Nanobody recognition of a bacterial ABM domain-containing protein

The surface that this nanobody covers on its target, a bacterial ABM domain-containing protein, has three parts. Helices present a run of tyrosine, isoleucine and methionine side chains. Beside them lie a proline and a phenylalanine, with acidic strand residues nearby, and the third part is a loop rich in aspartate and glutamate.

Target sequence: MPHILEMPCFKIKDGVSEADFLRAHEKFNREFMSKQKGYVSHSLIRNGAKWFDVAVWDSVASKQKAYIDIYKYDGIEEYMSFIDQEGTDDDIPLYTVVTTY

Starting nanobody: QVQLVESGGGLVQAGDSLRVSCAGSGFISDLPVKGWFRQAPGKEREFVASIIFDVMTNYADSVRGRFTISRDNAESMMYLQMNSLKPEDTAVYYCAAALNFFGRGLKPEKYDYWGQGTQVTVSS

Here is the predicted structure of the unmutated complex.
Amino acid sequence: MPHILEMPCFKIKDGVSEADFLRAHEKFNREFMSKQKGYVSHSLIRNGAKWFDVAVWDSVASKQKAYIDIYKYDGIEEYMSFIDQEGTDDDIPLYTVVTTY
Amino acid sequence: QVQLVESGGGLVQAGDSLRVSCAGSGFISDLPVKGWFRQAPGKEREFVASIIFDVMTNYADSVRGRFTISRDNAESMMYLQMNSLKPEDTAVYYCAAALNFFGRGLKPEKYDYWGQGTQVTVSS
């Protein structure tokens, strides 16, 4: 089955430290994302003020299970506290990974 | 099978309060993003309120200060408390849920699961 990719686009809040956000993102990956069944990879990328949280899963079902379970992760509010909700897209397409070299 | 079910709609007078409820079943009850939308006759479905996890809430300007969204995960319920109702609040109210927690949940396209709606009618 092909892997799937999602990449929410967002901005971080005005006045927050980029270094603090990067530490929170690393903690979120270390303590939650990387432990999920079907996790393949997690990359944080940017273009200027836009950030993209790129996640690859081995299946739609794995991604869905992770999102159901994220409600139980104690650190989720800390991570979300850096994100500018108004600068975040509501439409988050799901991509099929055709090839990786 | 219906996975989100609204209830509590009805006919009330302007100035009254009404609480509509949304029951979720299975994994849908635990999804991080829940929202309320409404659709009046001849109009497009519009955003009313959203709640992300237990703490992050958003409201349409037309209802801010009058409506309160909440959730009770132990009972698998989401609520919309509607105070100081106006005739322009008359609509079918829909609850919805989404898997992805990014964004404020303002657009219908974000939501993966929808209820069938409950009618709220506010007479003057």

Every structure and every judgment of binding here comes from computation, not experiment. Residues are numbered sequentially along each chain, not by an antibody convention. All swaps are in the binder, and each mutant is compared with the parent, the best design up to that point.

The first swap is F101M, in CDR3. The binder's Phe101 rests against the target's Ile70, Ile76 and Met80. The mutant is disfavored by the calculation. It cannot be placed reliably on the target, so its contacts are unknown, but a flexible methionine may be a poor substitute for a flat ring on this hydrophobic patch.

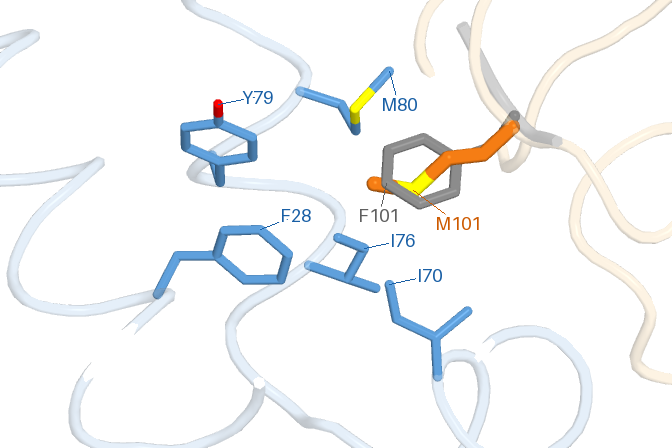
The F101M swap, with the old side chain in gray, the new one in orange, and target residues including Ile70, Ile76 and Met80 in blue. Dashes in these pictures mark polar contacts in a single prediction; some don't hold up in repeat predictions, and the text doesn't count them.

G105A adds a methyl group to a glycine whose backbone hydrogen-bonds to the target's Asp90. The prediction is about level, and the parent stays. Ala105 has no steady partner, and the binder's Leu106 and Lys107 lose their backbone bonds to Asp90. A new bond from the binder's Asn100 to that aspartate's backbone may compensate.

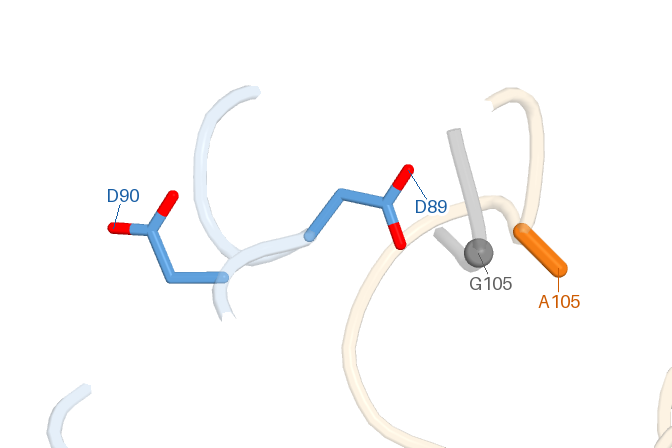
G105A beside the target's Asp89 and Asp90.

F102Y puts a hydroxyl on a ring surrounded by the target's Pro8, Phe10, Ile83, Thr88 and Ile92. The calculation has no real preference, so phenylalanine remains. The tyrosine keeps much of the packing and hydrogen-bonds to the target's Asp53 and Tyr79. Those bonds may only repay the cost of taking a hydroxyl out of water and of losing backbone bonds to the target's Asp90.

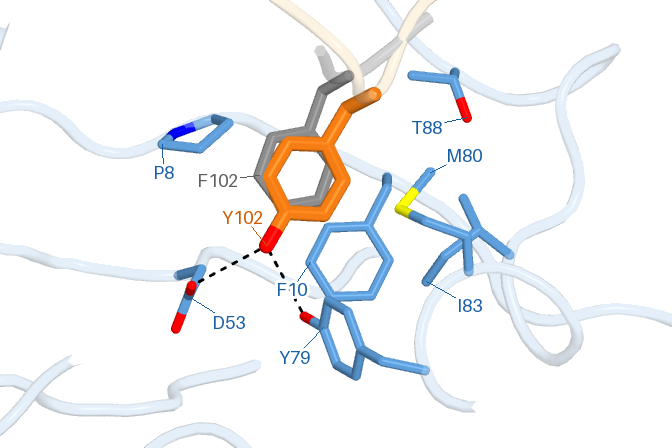
F102Y among the target's Pro8, Phe10, Asp53, Tyr79 and Ile83.

In L99F, the residue replaced is a leucine lying along the target's helical Gln64, Tyr67 and Ile68. This mutant comes out far ahead in the prediction and becomes the parent. Phenylalanine meets the same residues, probably covering them more fully with its broad face. Elsewhere, the binder's Pro32 now reaches the target's Tyr67, and framework Arg71 hydrogen-bonds to the target's Tyr71.

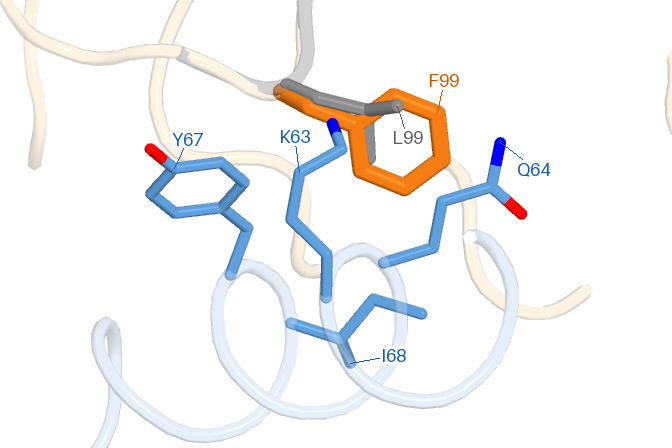
L99F against the target's Gln64, Tyr67 and Ile68.

N100Q lengthens the neighboring amide by one methylene. In the parent, Asn100 hydrogen-bonds to the target's Glu6 and Tyr67 and touches its Ile92. The swap is favored by the calculation and is carried forward. Gln100 keeps Glu6 and Ile92 but lets go of Tyr67, and the bond from the binder's Arg71 is lost. The contacts do not explain the gain, though the longer side chain may reach Glu6 with less strain.

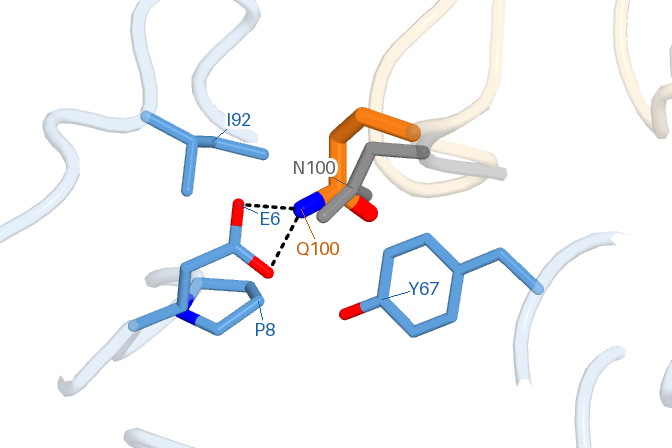
N100Q with the target's Glu6, Tyr67 and Ile92.

F101Y and F102V arrive together. The parent's Phe101 contacts the target's Tyr67, Ile70, Ile76 and Met80, while its Phe102 sits among the target's Pro8, Phe10, Ile83 and Thr88. The pair falls far behind in the prediction. The binder shifts, with Tyr101 moving toward the target's Pro8 and Ile92 and Val102 making only glancing contact. The original hydrophobic fit seems to be lost, although neither swap can be singled out.

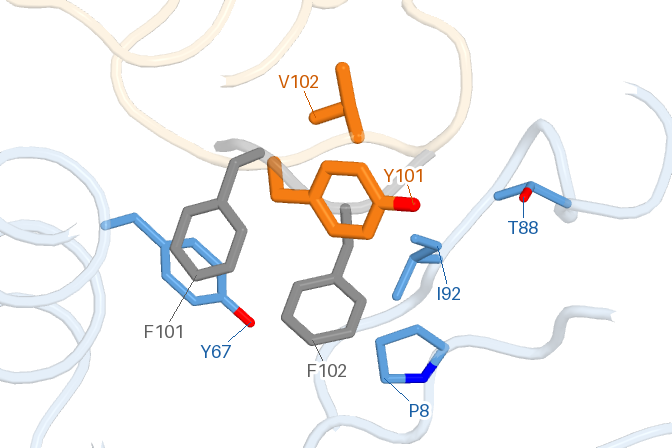
F101Y and F102V near the target's Pro8, Tyr67, Thr88 and Ile92, with the old binder laid onto the new pose.

Another mutant combines Q100E with F102S, replacing both the amide that bonds to the target's Glu6 and the ring beside its Pro8 and Phe10. The calculation disfavors it. In a shifted pose, Glu100 pairs with the target's Lys63 and bonds to its Gln64, while Ser102 makes a backbone bond to the target's Ile92. Repulsion from Glu6, loss of the ring, or both could drive the move.

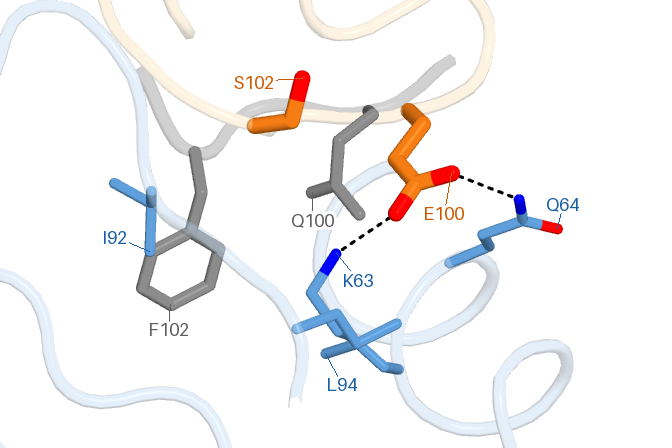
Q100E and F102S near the target's Lys63, Gln64 and Ile92, with the old binder laid onto the new pose.

N58P, at a CDR2 residue with no steady target contact, is next paired with F102Y, at the ring that meets the target's Pro8 and Phe10. The mutant comes out behind in the prediction. Tyr102 again bonds to the target's Asp53 and Tyr79, and Pro58 finds no partner. Since F102Y alone was neutral on an earlier parent, backbone strain from proline is a plausible but unproven cause.

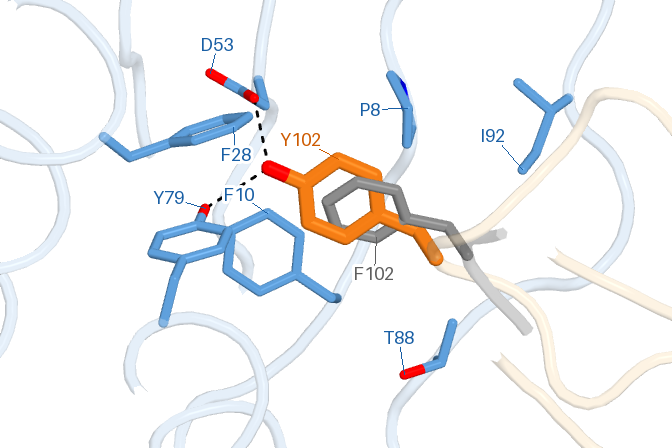
F102Y with the target's Pro8, Phe10, Asp53 and Tyr79.

D54A and F101L alter two residues facing the helices. The binder's Asp54 bonds to the target's Tyr71 and lies near its like-charged Glu77, while Phe101 spans the hydrophobic patch. This combination is strongly disfavored by the calculation. Ala54 only grazes Tyr71, and Leu101 keeps the target's Tyr67 and Ile70 but misses Ile76 and Met80. Both smaller side chains give up contact, so either could be responsible.

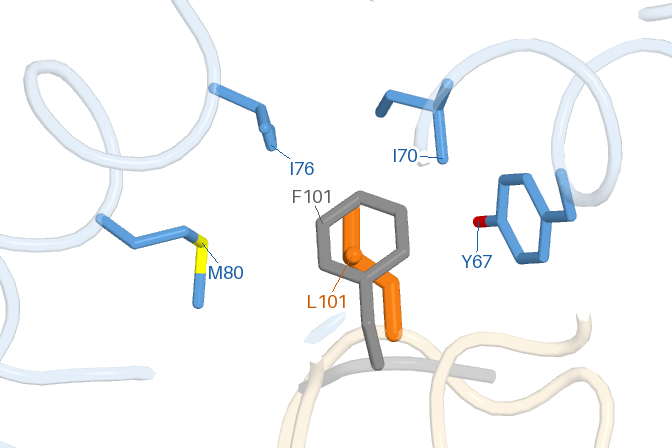
F101L facing the target's Tyr67, Ile70, Ile76 and Met80.

G105R places a long, positive side chain on the glycine that bonds to the target's Asp90. The prediction puts it far behind the parent. Arg105 does form a salt bridge with Asp90, but the binder's Leu106 loses its backbone bond there and its Arg104 leaves the target's Gln85. Because alanine was tolerated, the trouble may be arginine's bulk more than the absence of glycine.

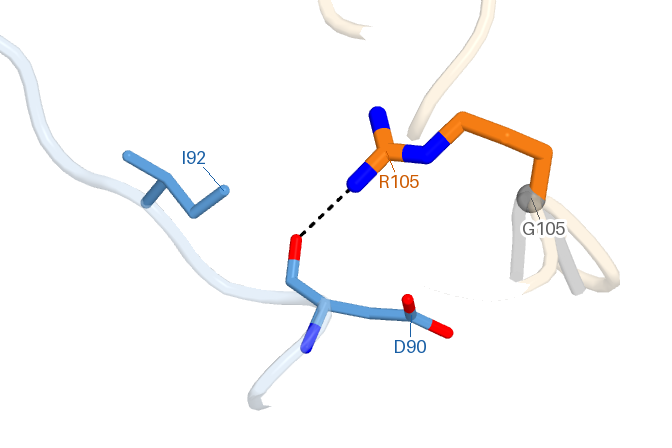
G105R beside the target's Asp90 and Ile92.

F99R and L106Y replace, respectively, the ring on the target's Gln64, Tyr67 and Ile68 and a leucine whose backbone bonds to its Asp90. The calculation disfavors this mutant by a wide margin, and no dependable pose emerges. A charge on a largely nonpolar helix face is a likely liability, but its effect cannot be separated from the tyrosine's.

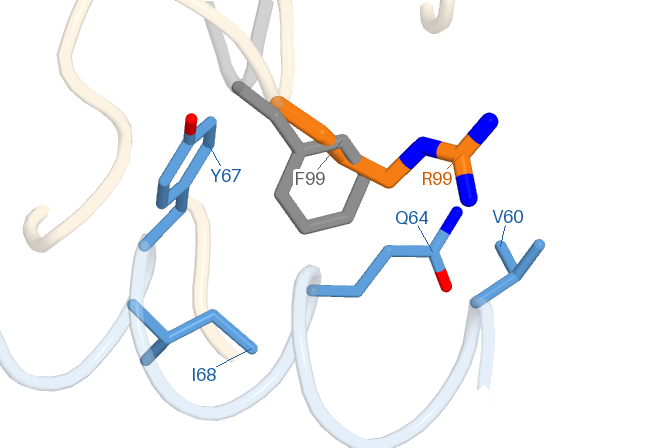
F99R near the target's Gln64, Tyr67 and Ile68, with the mutant laid onto the parent's pose.

F102I exchanges the ring among the target's Pro8, Phe10, Ile83 and Thr88 for a branched aliphatic group. It comes out far behind in the prediction. Ile102 touches the target's Pro8, Met80, Thr88 and Ile92, but no longer Phe10 or Ile83. Tyrosine retained both, which suggests that this site needs the reach and shape of a ring as well as hydrophobicity.

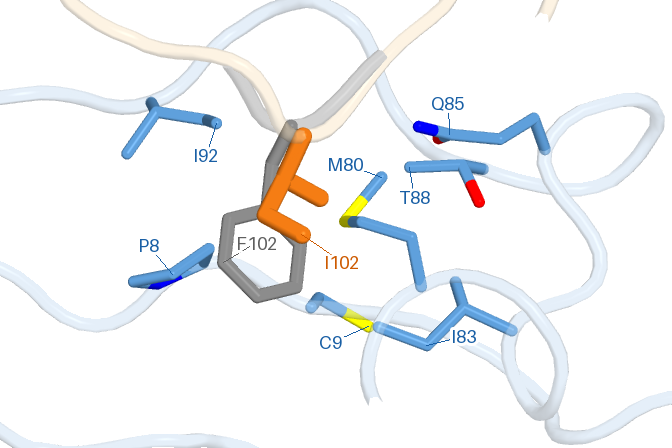
F102I among the target's Pro8, Met80, Ile83, Thr88 and Ile92.

Q100D substitutes a short acid for the glutamine that bonds to the target's Glu6 and leans on its Ile92. The mutant is disfavored by the calculation. Asp100 gains a salt bridge to the target's Lys63, but it cannot donate a hydrogen bond to Glu6 and brings a negative charge close to it. That mismatch probably outweighs the new ion pair.

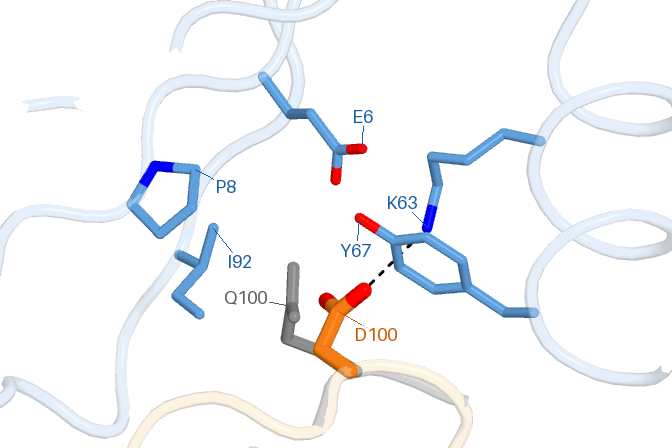
Q100D with the target's Glu6, Lys63 and Ile92.

G103D changes a glycine that only brushes the target's Thr88, Asp89 and Asp90. In the prediction it lands far behind, with no trustworthy placement from which to read contacts. A carboxylate may be repelled by the acidic loop, or CDR3 may need glycine's backbone freedom here.

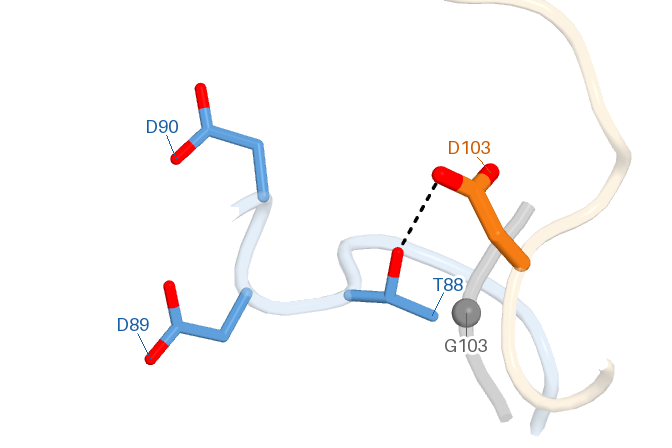
G103D next to the target's Thr88, Asp89 and Asp90.

D54R and V55H change adjacent CDR2 residues. The binder's Asp54 bonds to the target's Tyr71 and sits close to its Glu77, which the binder's Val55 scarcely reaches. The mutant comes out ahead in the prediction, and both swaps pass into the parent. Arg54 lies against Tyr71 and bonds to its backbone. Both new residues bond to Glu77 through their own backbones, and His55 adds a side-chain bond and packing. Relief of charge repulsion and the added bonds probably help, but the credit belongs to the pair.

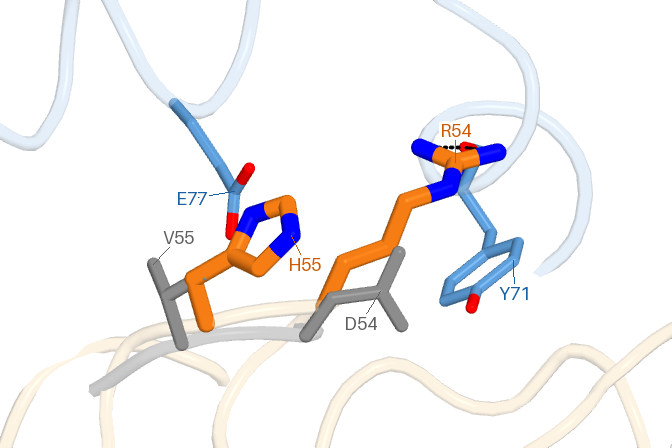
D54R and V55H with the target's Tyr71 and Glu77.

F53G removes a CDR2 ring that contacts the target's Ile70, Tyr71, Ile76 and Glu77. The calculation strongly disfavors it. Glycine keeps only a faint contact with Tyr71, and the binder's Arg54 and His55 each lose a bond to Glu77. The ring appears both to bury helical surface and to position its neighbors.

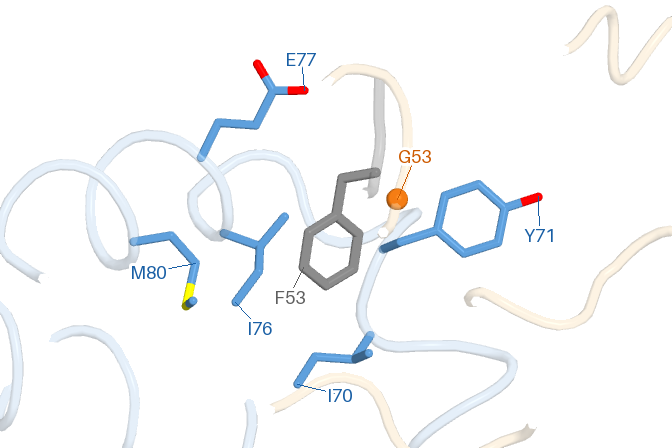
F53G against the target's Ile70, Tyr71, Ile76 and Glu77.

F99I returns to the ring covering the target's Gln64, Tyr67 and Ile68. This mutant comes out behind in the prediction. Ile99 retains Gln64 and Tyr67 but loses Ile68, and like the original leucine it probably covers less of the helix than a ring does.

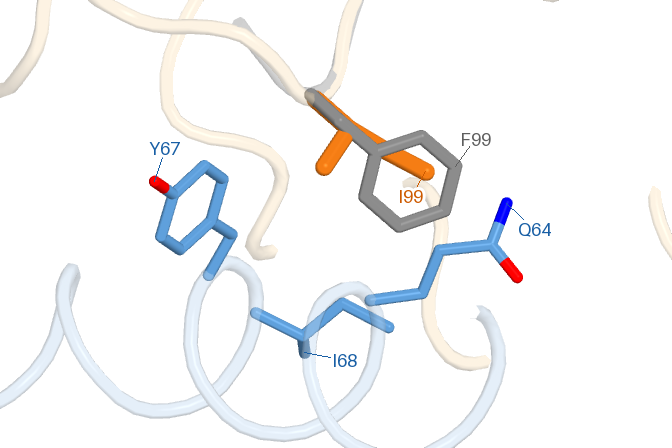
F99I along the target's Gln64, Tyr67 and Ile68.

F99Y adds a hydroxyl to that same ring on that same helix face. The prediction is essentially unchanged, and the parent is kept. Tyr99 still meets the target's Gln64, Tyr67 and Ile68 without adding a hydrogen bond, consistent with the ring being what matters.

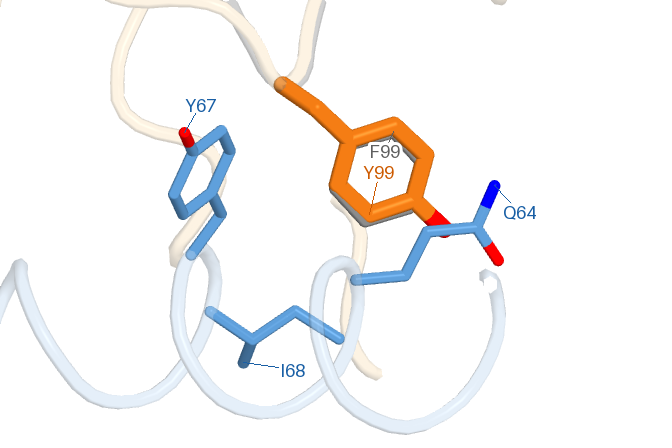
F99Y along the target's Gln64, Tyr67 and Ile68.

K110S shortens a lysine that lies against the target's Asp90, forms a salt bridge with it and bonds to its backbone. The calculation rates mutant and parent about equal, so lysine stays. Ser110 hardly contacts Asp90, which suggests that the ion pair was worth little, as is common where water competes for both charges.

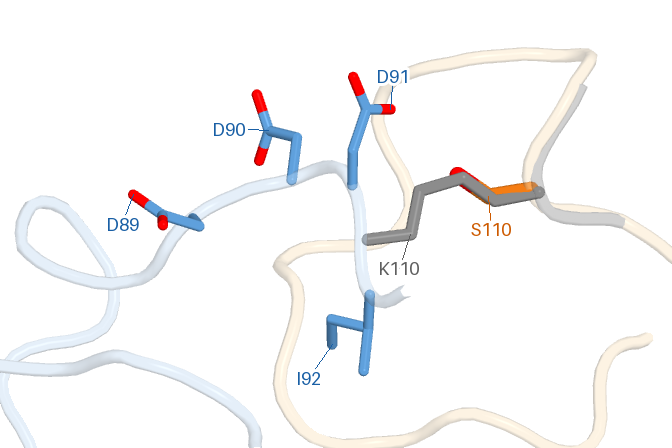
K110S near the target's Asp89, Asp90 and Asp91.

The best design overall carries L99F, N100Q, D54R and V55H. It comes out far ahead of the starting nanobody in the prediction, and its interface is modelled with confidence.

Final nanobody: QVQLVESGGGLVQAGDSLRVSCAGSGFISDLPVKGWFRQAPGKEREFVASIIFRHMTNYADSVRGRFTISRDNAESMMYLQMNSLKPEDTAVYYCAAAFQFFGRGLKPEKYDYWGQGTQVTVSS

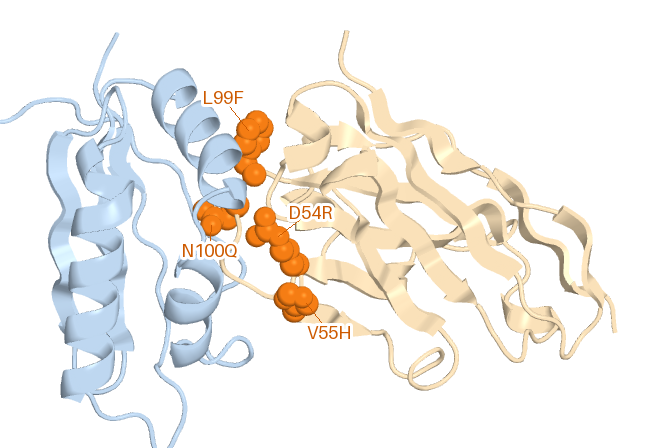
The whole final complex, with the target in pale blue, the binder in pale orange and the side chains that differ from the start as orange spheres.

Against this target, the predictions favor an interface built on aromatic rings. Binder position 99 takes phenylalanine or tyrosine against the target's Gln64, Tyr67 and Ile68. Position 102 calls for a ring that reaches the target's Phe10 and Ile83, and phenylalanines at 53 and 101 cover the helical patch around the target's Ile70. Around this core, the calculation prefers a neutral glutamine at 100, facing the target's Glu6, and arginine with histidine at 54 and 55, facing its Tyr71 and Glu77.

The predictions argue against trading those rings for smaller or aliphatic side chains, against aspartate at binder positions 100 and 103, and against arginine at 105. They also give little reason to chase salt bridges with the acidic loop: the one from position 110 can be dropped with little predicted effect, whereas every mutant that gives up one of the four rings is disfavored.